User: The target is a single-stranded DNA-binding protein from Verrucomicrobiota: MANFNKVILLGNLTRDPELRVTPKGTSVCQFGMAVNRVYRSGDETQEETTFVDLEAWGKQAEIISKYVSKGNPLFVEGRLKFDSWESKEGEKRSKLKVIVENMQLMGSRGDNGGSQSGGSYTPAQRSAPSPSNQTPSAGDDIEEDVPF

The starting design is a 74-residue minibinder: SFDDEEEIRRLLREITEELREEALGLRGGSFQLIIVIPDDDGLTVEQIKALLERARREAKEEIAEIREELRRRS

The two are predicted to dock like this:
């Protein structure tokens, strides 16, 4: 029996999505999500908040970066992926993330209706990263060649 | 077999679609469902289906609780 890896999330973005373009010309979008889980334990209702790192590719990356901002809800269907690597200092690093396979826009809050994150993004208005290897920030900027 | 795998994947797609539709009906809240079934787990197709149906039921119960809570708030 083949394995199955399915993650379904509904949550709110913890930061504005970061859109980049790989050297091969594929869009990739990285963002975070806060997900609350509500469950019963005895007579009490409990809540847990989990922060999830997500990564979307291609058309979905473009849509998410264009229409979804920090605080907005998003429905995600994806899979778990565990990445590990060594830093330049030789330290082992790892990240558990969700790779988006499908998503559903849930609408934004009315308070965000006037924000500059609205409207249509044309290629010239998305601080479109050059296909060249431009990474001016010191963030975790790993480009991966991931087949769909 | 390939037919068994496709049946499981179809069930997963059905569950995902149901949850997506439920999420569209919510004006807040959050939930998660994580299903990971490794190779060679010793489970039959029927056992996997039963686990998926249980997961479906539990997720829908959680969503129903979220919906009721949101209704009381509004």
């Amino acid at each position: 029996m083949a394995n199955f890896n399915k993650v379904i999330l509904l949550g709110n973005l913890t930061r504005d999505p970061e859109l980049r373009v790989t050297p091969k010309g594929t869009s990739v979008c990285q963002f975070g999500m806060a997900v609350n889980r509500v469950y019963r334990s005895g007579d009490e209702t409990q809540e847990e908040t989990t922060f999830v790192d997500l990564e979307a590719w291609g058309k979905q990356a473009e849509i998410i970066s264009k229409y979804v901002s920090k605080g907005n809800p998003l429905f995600v269907e994806g899979r778990l992926k565990f990445d590990s690597w060594e830093s330049k200092e030789g330290e082992k690093r790892s990240k558990l993330k969700v790779i988006v396979e499908n998503m559903q826009l849930m609408g934004s809050r009315g308070d965000n209706g006037g924000s500059q994150s609205g409207g249509s993004y044309t290629p010239a208005q998305r601080s479109a990263p050059s296909p060249s290897n431009q990474t001016p920030s010191a963030g975790d900027d790993i480009e991966e060649d991931v087949p769909f | 077999s390939f037919d068994d795998e496709e049946e499981i994947r179809r069930l997963l797609r059905e569950i995902t679609e149901e949850l997506r539709e439920e999420a569209l009906g919510l004006r807040g809240g959050s939930f998660q469902l994580i299903i990971v079934i490794p190779d060679d787990d010793g489970l039959t197709v029927e056992q996997i289906k039963a686990l998926l149906e249980r997961a479906r039921r539990e997720a829908k119960e959680e969503i129903a609780e979220i919906r009721e809570e949101l209704r009381r708030r509004s």

Where does it sit?

Reply: A binder strand, Phe31 to Ile37, pairs through backbone hydrogen bonds with the target strand running from Phe4 to Leu10. The binder's first helix lies alongside, covering target Phe4, Ile8, Leu10 and Phe75, and its second helix touches target Met1. All structures and effects of replacements here are computed predictions, not measurements.

User: Each round changes the best binder so far, the parent. Is the predicted effect of aspartate 4 to leucine plus arginine 20 to valine on affinity positive, negative, or null?

Reply: Strongly negative. In the parent's first helix, Asp4 only grazes target Met1, while Arg20 rests on target Phe75 and hydrogen-bonds to target Gln104. The variant cannot be placed reliably. Valine lacks arginine's reach and polar tip, a plausible cause, though the two replacements are not separated.

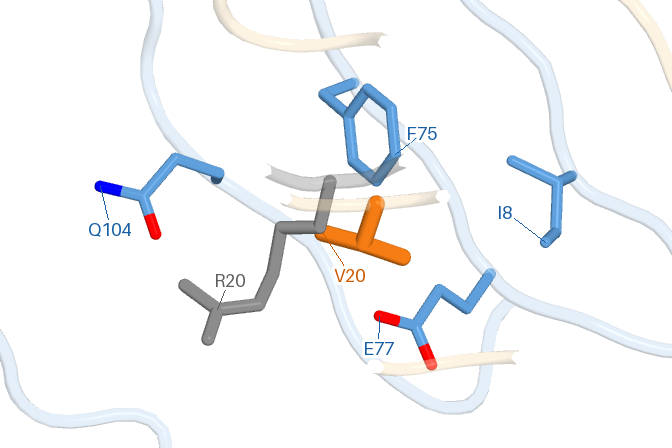
Arginine 20 to valine, with the old side chain gray, the new one orange, and target Ile8, Phe75, Glu77 and Gln104 blue. Dashes in these pictures mark polar contacts in a single prediction; the text goes by what most predictions agree on, which may be fewer bonds.

User: Does aspartate 39 to alanine make this a weaker binder?

Reply: No, it is predicted to be a stronger one, and it becomes the parent. This binder loop residue loses a hydrogen bond to the backbone of target Asn3 but stays against that residue. A small, uncharged side chain may be easier to bury there.

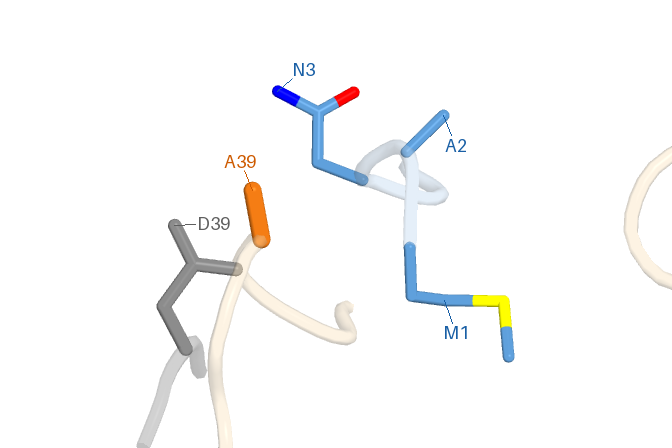
Aspartate 39 to alanine beside target Met1, Ala2 and Asn3.

User: I only have budget for variants that improve binding. Does alanine 59 to glycine qualify?

Reply: It doesn't; predicted binding falls sharply. Binder Ala59 has no steady target contact, so contacts don't explain why the pose becomes uncertain. Glycine's flexibility may destabilize the second helix.

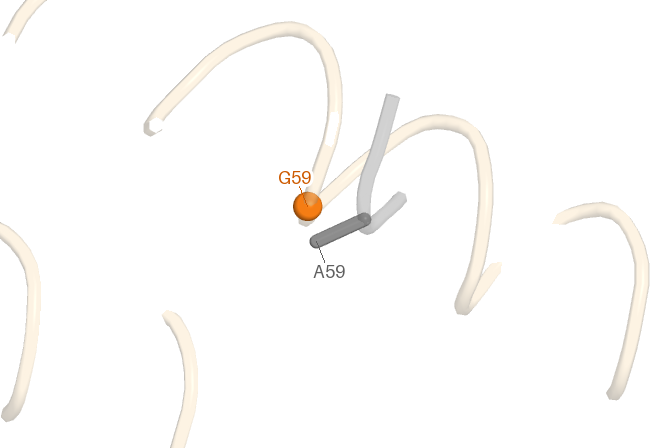
Alanine 59 to glycine, with no target residue near enough to draw.

User: How do leucine 19 to methionine, serine 30 to tryptophan and isoleucine 35 to phenylalanine affect affinity?

Reply: The predicted effect is strongly negative, with no dependable pose. In the parent, Leu19 touches target Ile8, Ser30 hydrogen-bonds to the backbone of target Asn36, and Ile35 pairs with target Lys6. Two new aromatic rings may crowd the strand and its approach, but neither can be singled out.

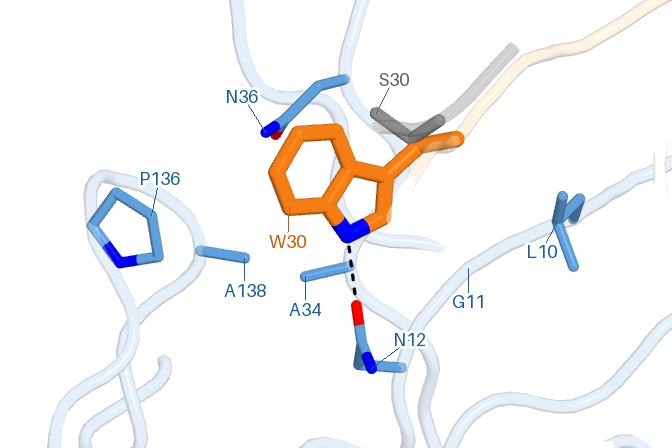
Serine 30 to tryptophan near target Leu10, Gly11, Asn12 and Asn36.

User: Does glutamate 65 to glutamine weaken binding?

Reply: No, predicted binding is about unchanged, so the parent stays. On the binder's second helix, Glu65 has no steady partner and Gln65 merely brushes target Val38 and Thr45. The charge seems to matter little here.

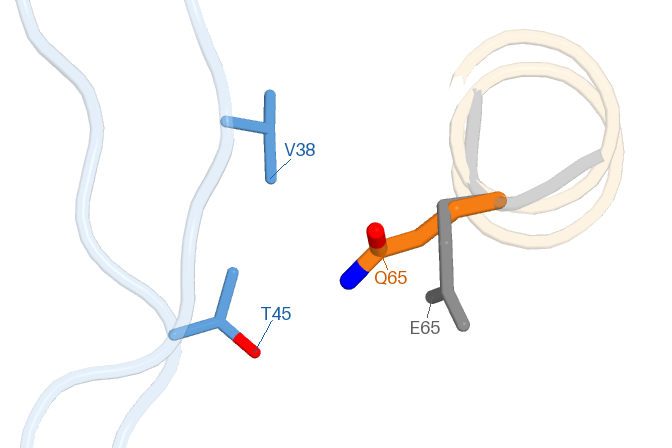
Glutamate 65 to glutamine near target Val38 and Thr45, with the old binder laid onto the new pose.

User: Does aspartate 40 to isoleucine with arginine 72 to glutamate earn a place in my budget?

Reply: It doesn't; expected binding drops steeply. Binder Asp40 skims target Met1, and binder Arg72 sits near the similarly charged target Arg40. Reversing that charge sounds attractive, yet the variant has no convincing placement, which these contacts don't explain.

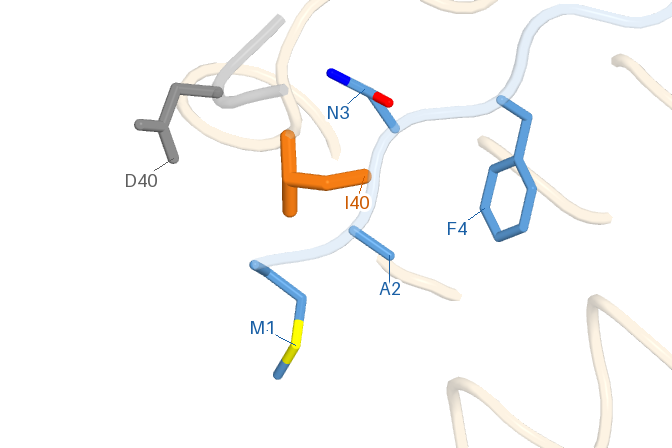
Aspartate 40 to isoleucine beside target Met1 through Phe4.

User: Is leucine 33 to methionine plus proline 38 to leucine positive, negative, or null for affinity?

Reply: Strongly negative in the prediction, which finds no settled complex. Binder Leu33 meets target Ile8 through both backbone hydrogen bonding and packing, while binder Pro38 hardly reaches target Asn3. Both replacements add flexibility, which could loosen the strand and the loop after it.

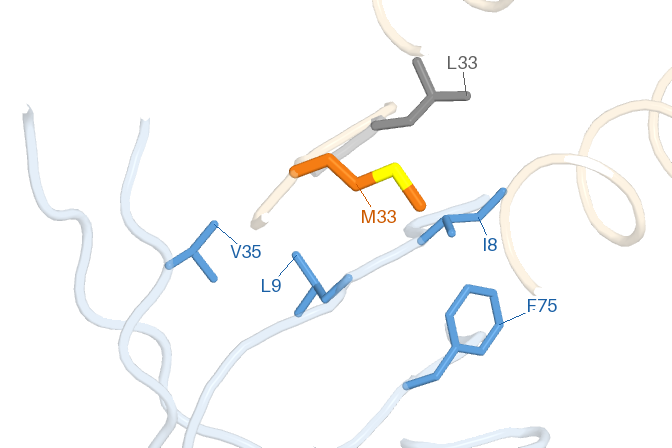
Leucine 33 to methionine near target Ile8, Leu9, Val35 and Phe75, with the variant laid onto the parent's pose.

User: Do threonine 16 to valine and glutamine 32 to leucine make a weaker binder?

Reply: No, a stronger one as modelled, and both carry forward. Binder Val16 keeps threonine's contacts with target Ile8 and Glu77 and adds target Lys6. Binder Leu32 lies against target Leu9, whereas glutamine met target Val35. Elsewhere, binder Glu5 gains a hydrogen bond to the backbone of target Ala2. Both replacements remove polar groups, which probably suits this largely hydrophobic surface.

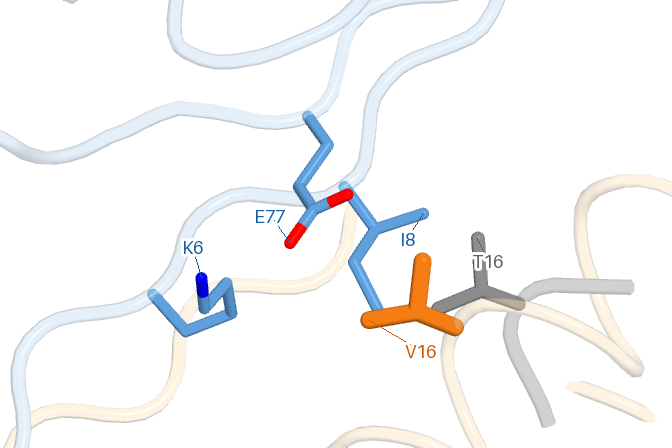
Threonine 16 to valine beside target Lys6, Ile8 and Glu77.

User: Does serine 30 to phenylalanine with glutamate 68 to aspartate qualify for my budget?

Reply: It doesn't; computed binding goes far down, and the pose becomes unreliable. Binder Glu68 has no steady contact, but binder Ser30 nestles against target Val35 and bonds to the backbone of target Asn36. A bulky ring without a hydroxyl may fit that loop poorly.

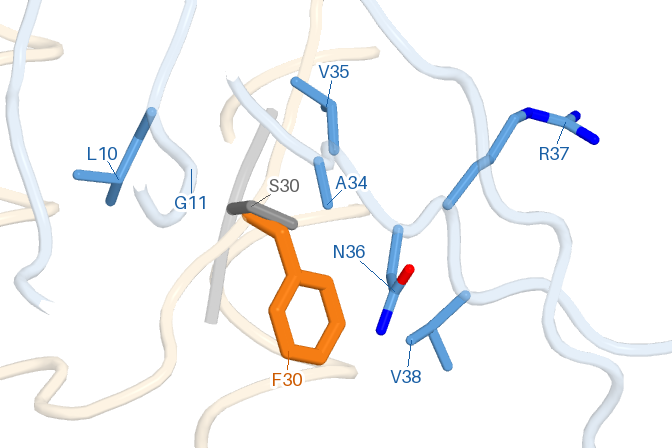
Serine 30 to phenylalanine near target Leu10, Val35 and Asn36.

User: Which way does glutamate 5 to methionine move affinity?

Reply: Sharply down, by prediction. Binder Met5 touches target Ala2 and Phe4 but loses glutamate's hydrogen bond to the Ala2 backbone, and binder Arg9 leaves target Phe4. A new salt bridge from binder Arg73 to target Glu47 apparently cannot compensate.

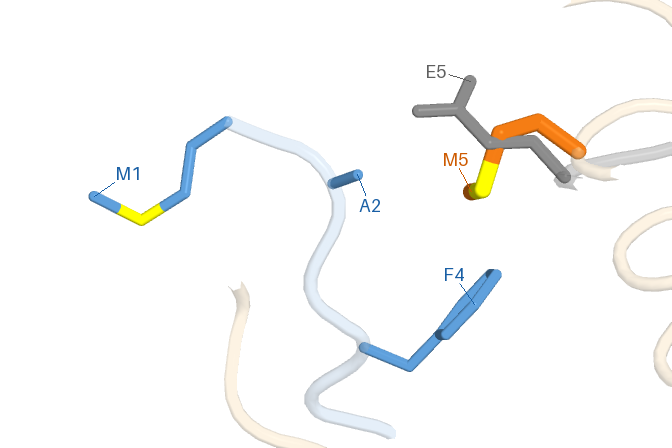
Glutamate 5 to methionine beside target Met1, Ala2 and Phe4.

User: Does phenylalanine 31 to methionine weaken the binder?

Reply: Yes, it is predicted to be much weaker, with no trustworthy pose. Binder Phe31 pairs with the backbone of target Leu10 and presses against target Leu10 and Phe75. Methionine is also hydrophobic, so the ring's size and rigidity may be what holds this end of the strand.

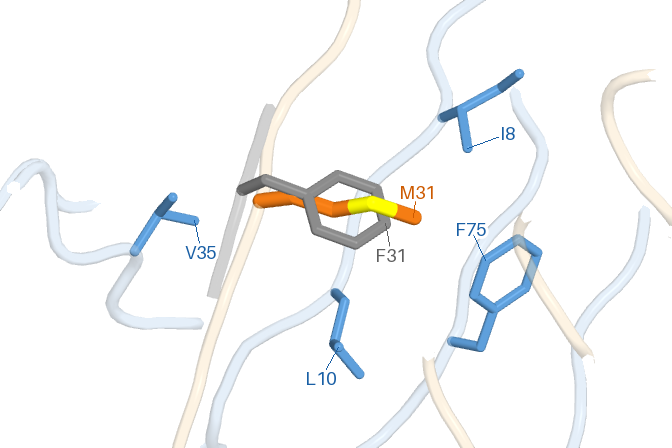
Phenylalanine 31 to methionine among target Ile8, Leu10, Val35 and Phe75.

User: Are leucine 24 to glutamate, glutamate 68 to aspartate and arginine 72 to leucine worth paying for together?

Reply: They aren't; predicted binding falls a long way, and no clear complex emerges. Binder Leu24 lies against target Gln104 and Met106, where a charge could be costly to bury. Binder Glu68 has no steady partner and binder Arg72 is near target Arg40, but their replacements may contribute too.

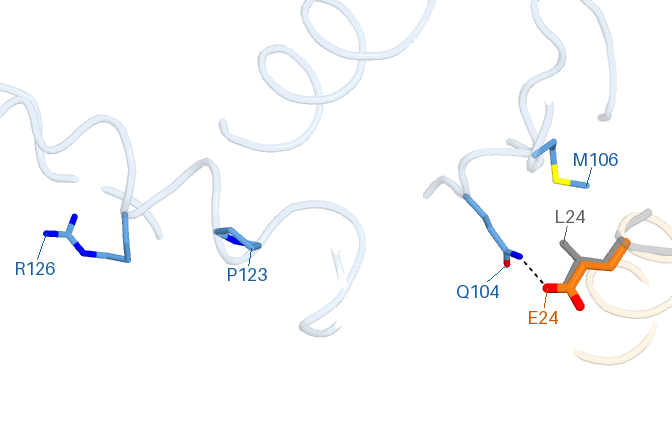
Leucine 24 to glutamate near target Gln104 and Met106.

User: What is the effect of leucine 12 to valine plus aspartate 40 to valine?

Reply: Strongly negative for predicted affinity. Binder Val12 keeps target Phe4 and adds target Lys6, and position 40 still only grazes target Met1. Despite some new packing elsewhere, binder Glu5 loses its hydrogen bond and binder Ile48 leaves target Met1. Those losses, or valine's poorer fit to a helix, may be responsible.

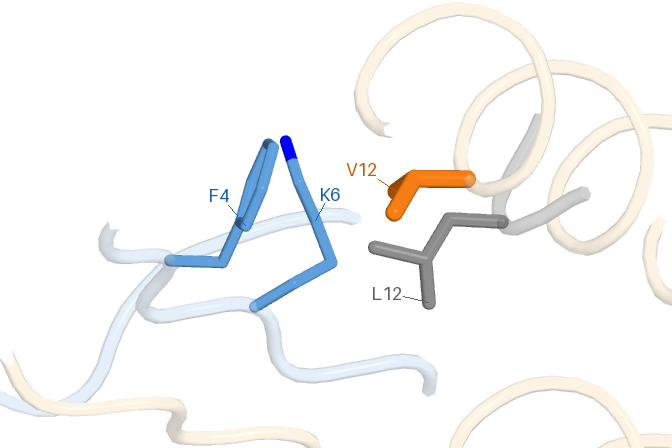
Leucine 12 to valine beside target Phe4 and Lys6.

User: Do alanine 39 to valine, isoleucine 48 to phenylalanine and glutamate 68 to tryptophan weaken binding?

Reply: Yes, greatly, in a prediction that leaves the pose unresolved. Binder Ala39 fits against target Ala2 and Asn3, and binder Ile48 against target Met1, while position 68 has no steady contact. All three side chains grow, and the first two may crowd the target's N-terminus.

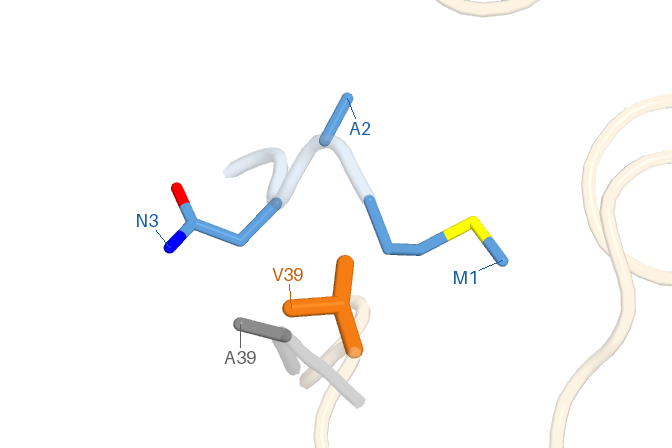
Alanine 39 to valine beside target Met1, Ala2 and Asn3.

User: Does combining phenylalanine 31 to isoleucine, leucine 32 to valine and isoleucine 48 to histidine qualify?

Reply: It doesn't; modelled binding drops markedly. Binder Ile31 keeps its contacts with target Leu10 but misses target Phe75. Binder His48 scarcely reaches target Met1, and binder Glu5 loses its hydrogen bond. Binder Val32 touches both target Leu9 and Val35, but such gains seem too small to offset losses at both ends of the site.

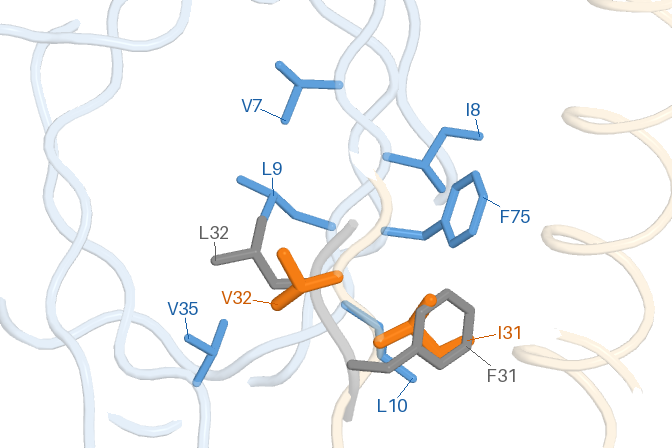
Phenylalanine 31 to isoleucine and leucine 32 to valine near target Leu9, Leu10, Val35 and Phe75.

User: Is the effect of glutamate 65 to alanine plus glutamate 68 to aspartate positive, negative, or null?

Reply: Roughly null for predicted affinity, so the parent stays. Binder position 65 loses faint contacts with target Val38 and Tyr39, position 68 still has no steady partner, and binder Arg72 is no longer near target Arg40. Since Asp68 is tolerated here, its companion replacements probably caused the earlier losses.

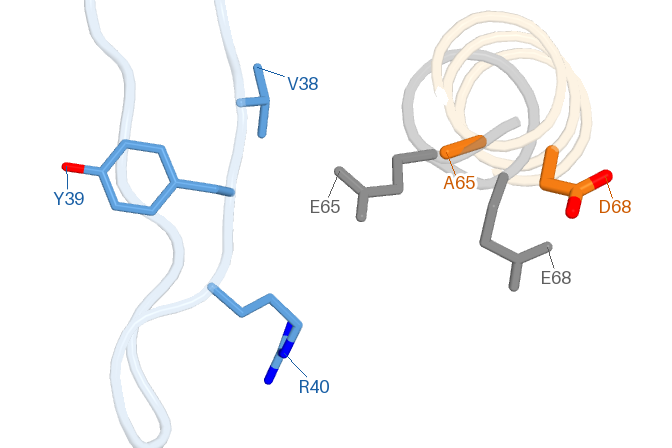
Glutamate 65 to alanine and glutamate 68 to aspartate, with target Val38, Tyr39 and Arg40.

User: Do arginine 20 to alanine and arginine 72 to lysine make a weaker binder?

Reply: Yes, a far weaker one by prediction, without a credible pose. Lysine preserves the charge near target Arg40, whereas alanine removes most of the side chain covering target Phe75 and Gln104. That makes binder position 20 the likelier cause.

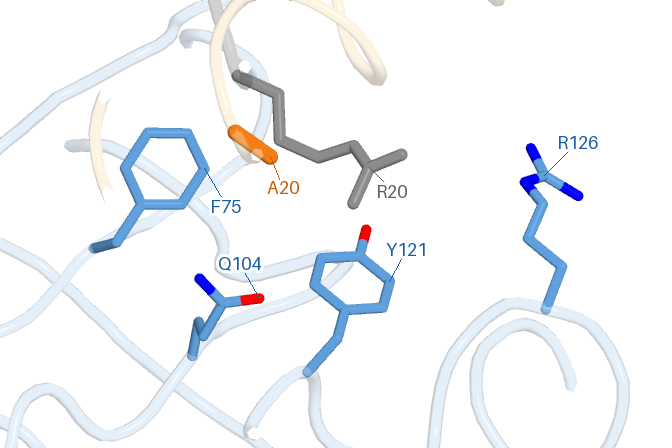
Arginine 20 to alanine near target Phe75 and Gln104.

User: Should my budget cover arginine 20 to phenylalanine with alanine 39 to glycine?

Reply: No; expected binding falls heavily. Binder Phe20 keeps target Phe75 and Gln104 and adds target Met106, but binder Gly39 only brushes the residues alanine sat against. The pose shifts, binder Glu5 loses its hydrogen bond, and binder Leu24 leaves target Gln104. Either the ring or a looser loop could be responsible.

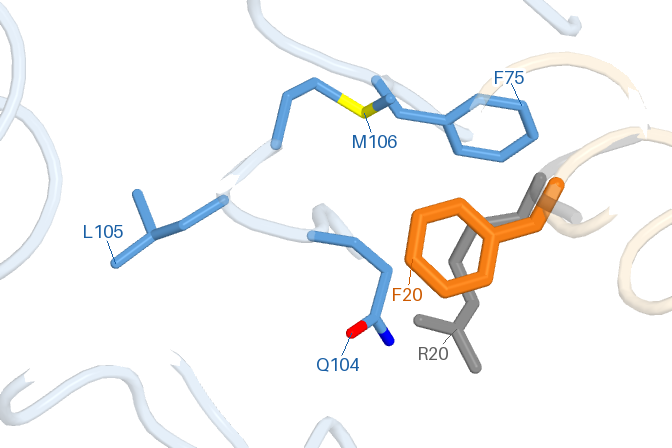
Arginine 20 to phenylalanine near target Phe75, Gln104 and Met106, with the old binder laid onto the new pose.

User: What effect do glutamate 17 to arginine, alanine 23 to valine and valine 36 to asparagine have on affinity?

Reply: A positive one, as predicted, making this the parent. Binder Val23 meets target Leu10 and Phe75 as alanine did, perhaps filling the space better. Binder Arg17, like the glutamate, has no steady contact, and position 36 remains marginal. Elsewhere, binder Arg20 trades target Gln104 for a salt bridge with target Glu77, and binder Leu24 gains target Phe75. Binder Leu12 moves from target Phe4 to Lys6, and binder Phe31 loses its packing against target Leu10. No single replacement can take the credit.

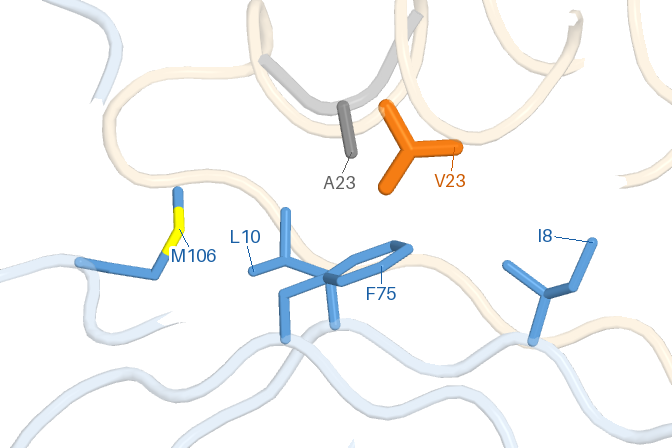
Alanine 23 to valine among target Ile8, Leu10, Phe75 and Met106.

User: Which design is best overall?

Reply: That one, predicted to bind far better than the start: SFDDEEEIRRLLREIVRELREEVLGLRGGSFLLIINIPADDGLTVEQIKALLERARREAKEEIAEIREELRRRS

It carries Val16, Arg17, Val23, Leu32, Asn36 and Ala39, and its interface is modelled with confidence.

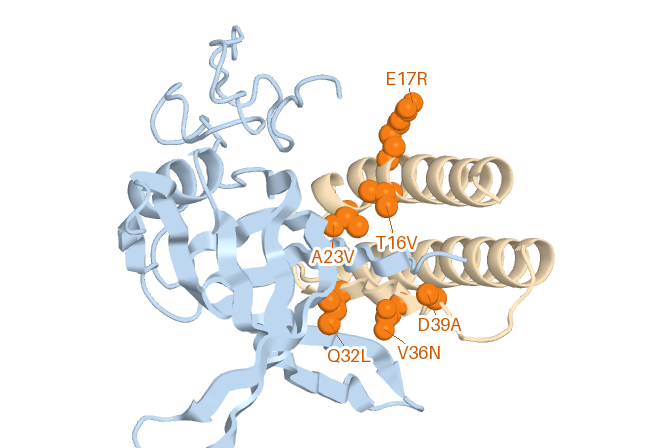
The final complex, with the target pale blue, the binder pale orange, and side chains that differ from the start as orange spheres.

User: What does this target want from a binder?

Reply: The predictions favor a strand whose positions 31, 33, 35 and 37 pair with target Leu10, Ile8, Lys6 and Phe4, with an aromatic ring at 31 and leucines at 32 and 33. Beside it, they favor aliphatic residues at binder positions 16, 19, 23 and 24, covering target Ile8, Leu10 and Phe75. Polar binder residues secure the edges: Glu5 and Ser30 bond to target backbone, and Arg20 reaches target Glu77. Alanine suits binder position 39.

They disfavor methionine at binder positions 5 and 31 and glycine at 59. Less certainly, because these replacements come in combinations, they disfavor bulk at 30 or against the target's N-terminus, a negative charge at 24, and losing Arg20. Binder positions 65 and 68 appear to tolerate modest changes without benefit.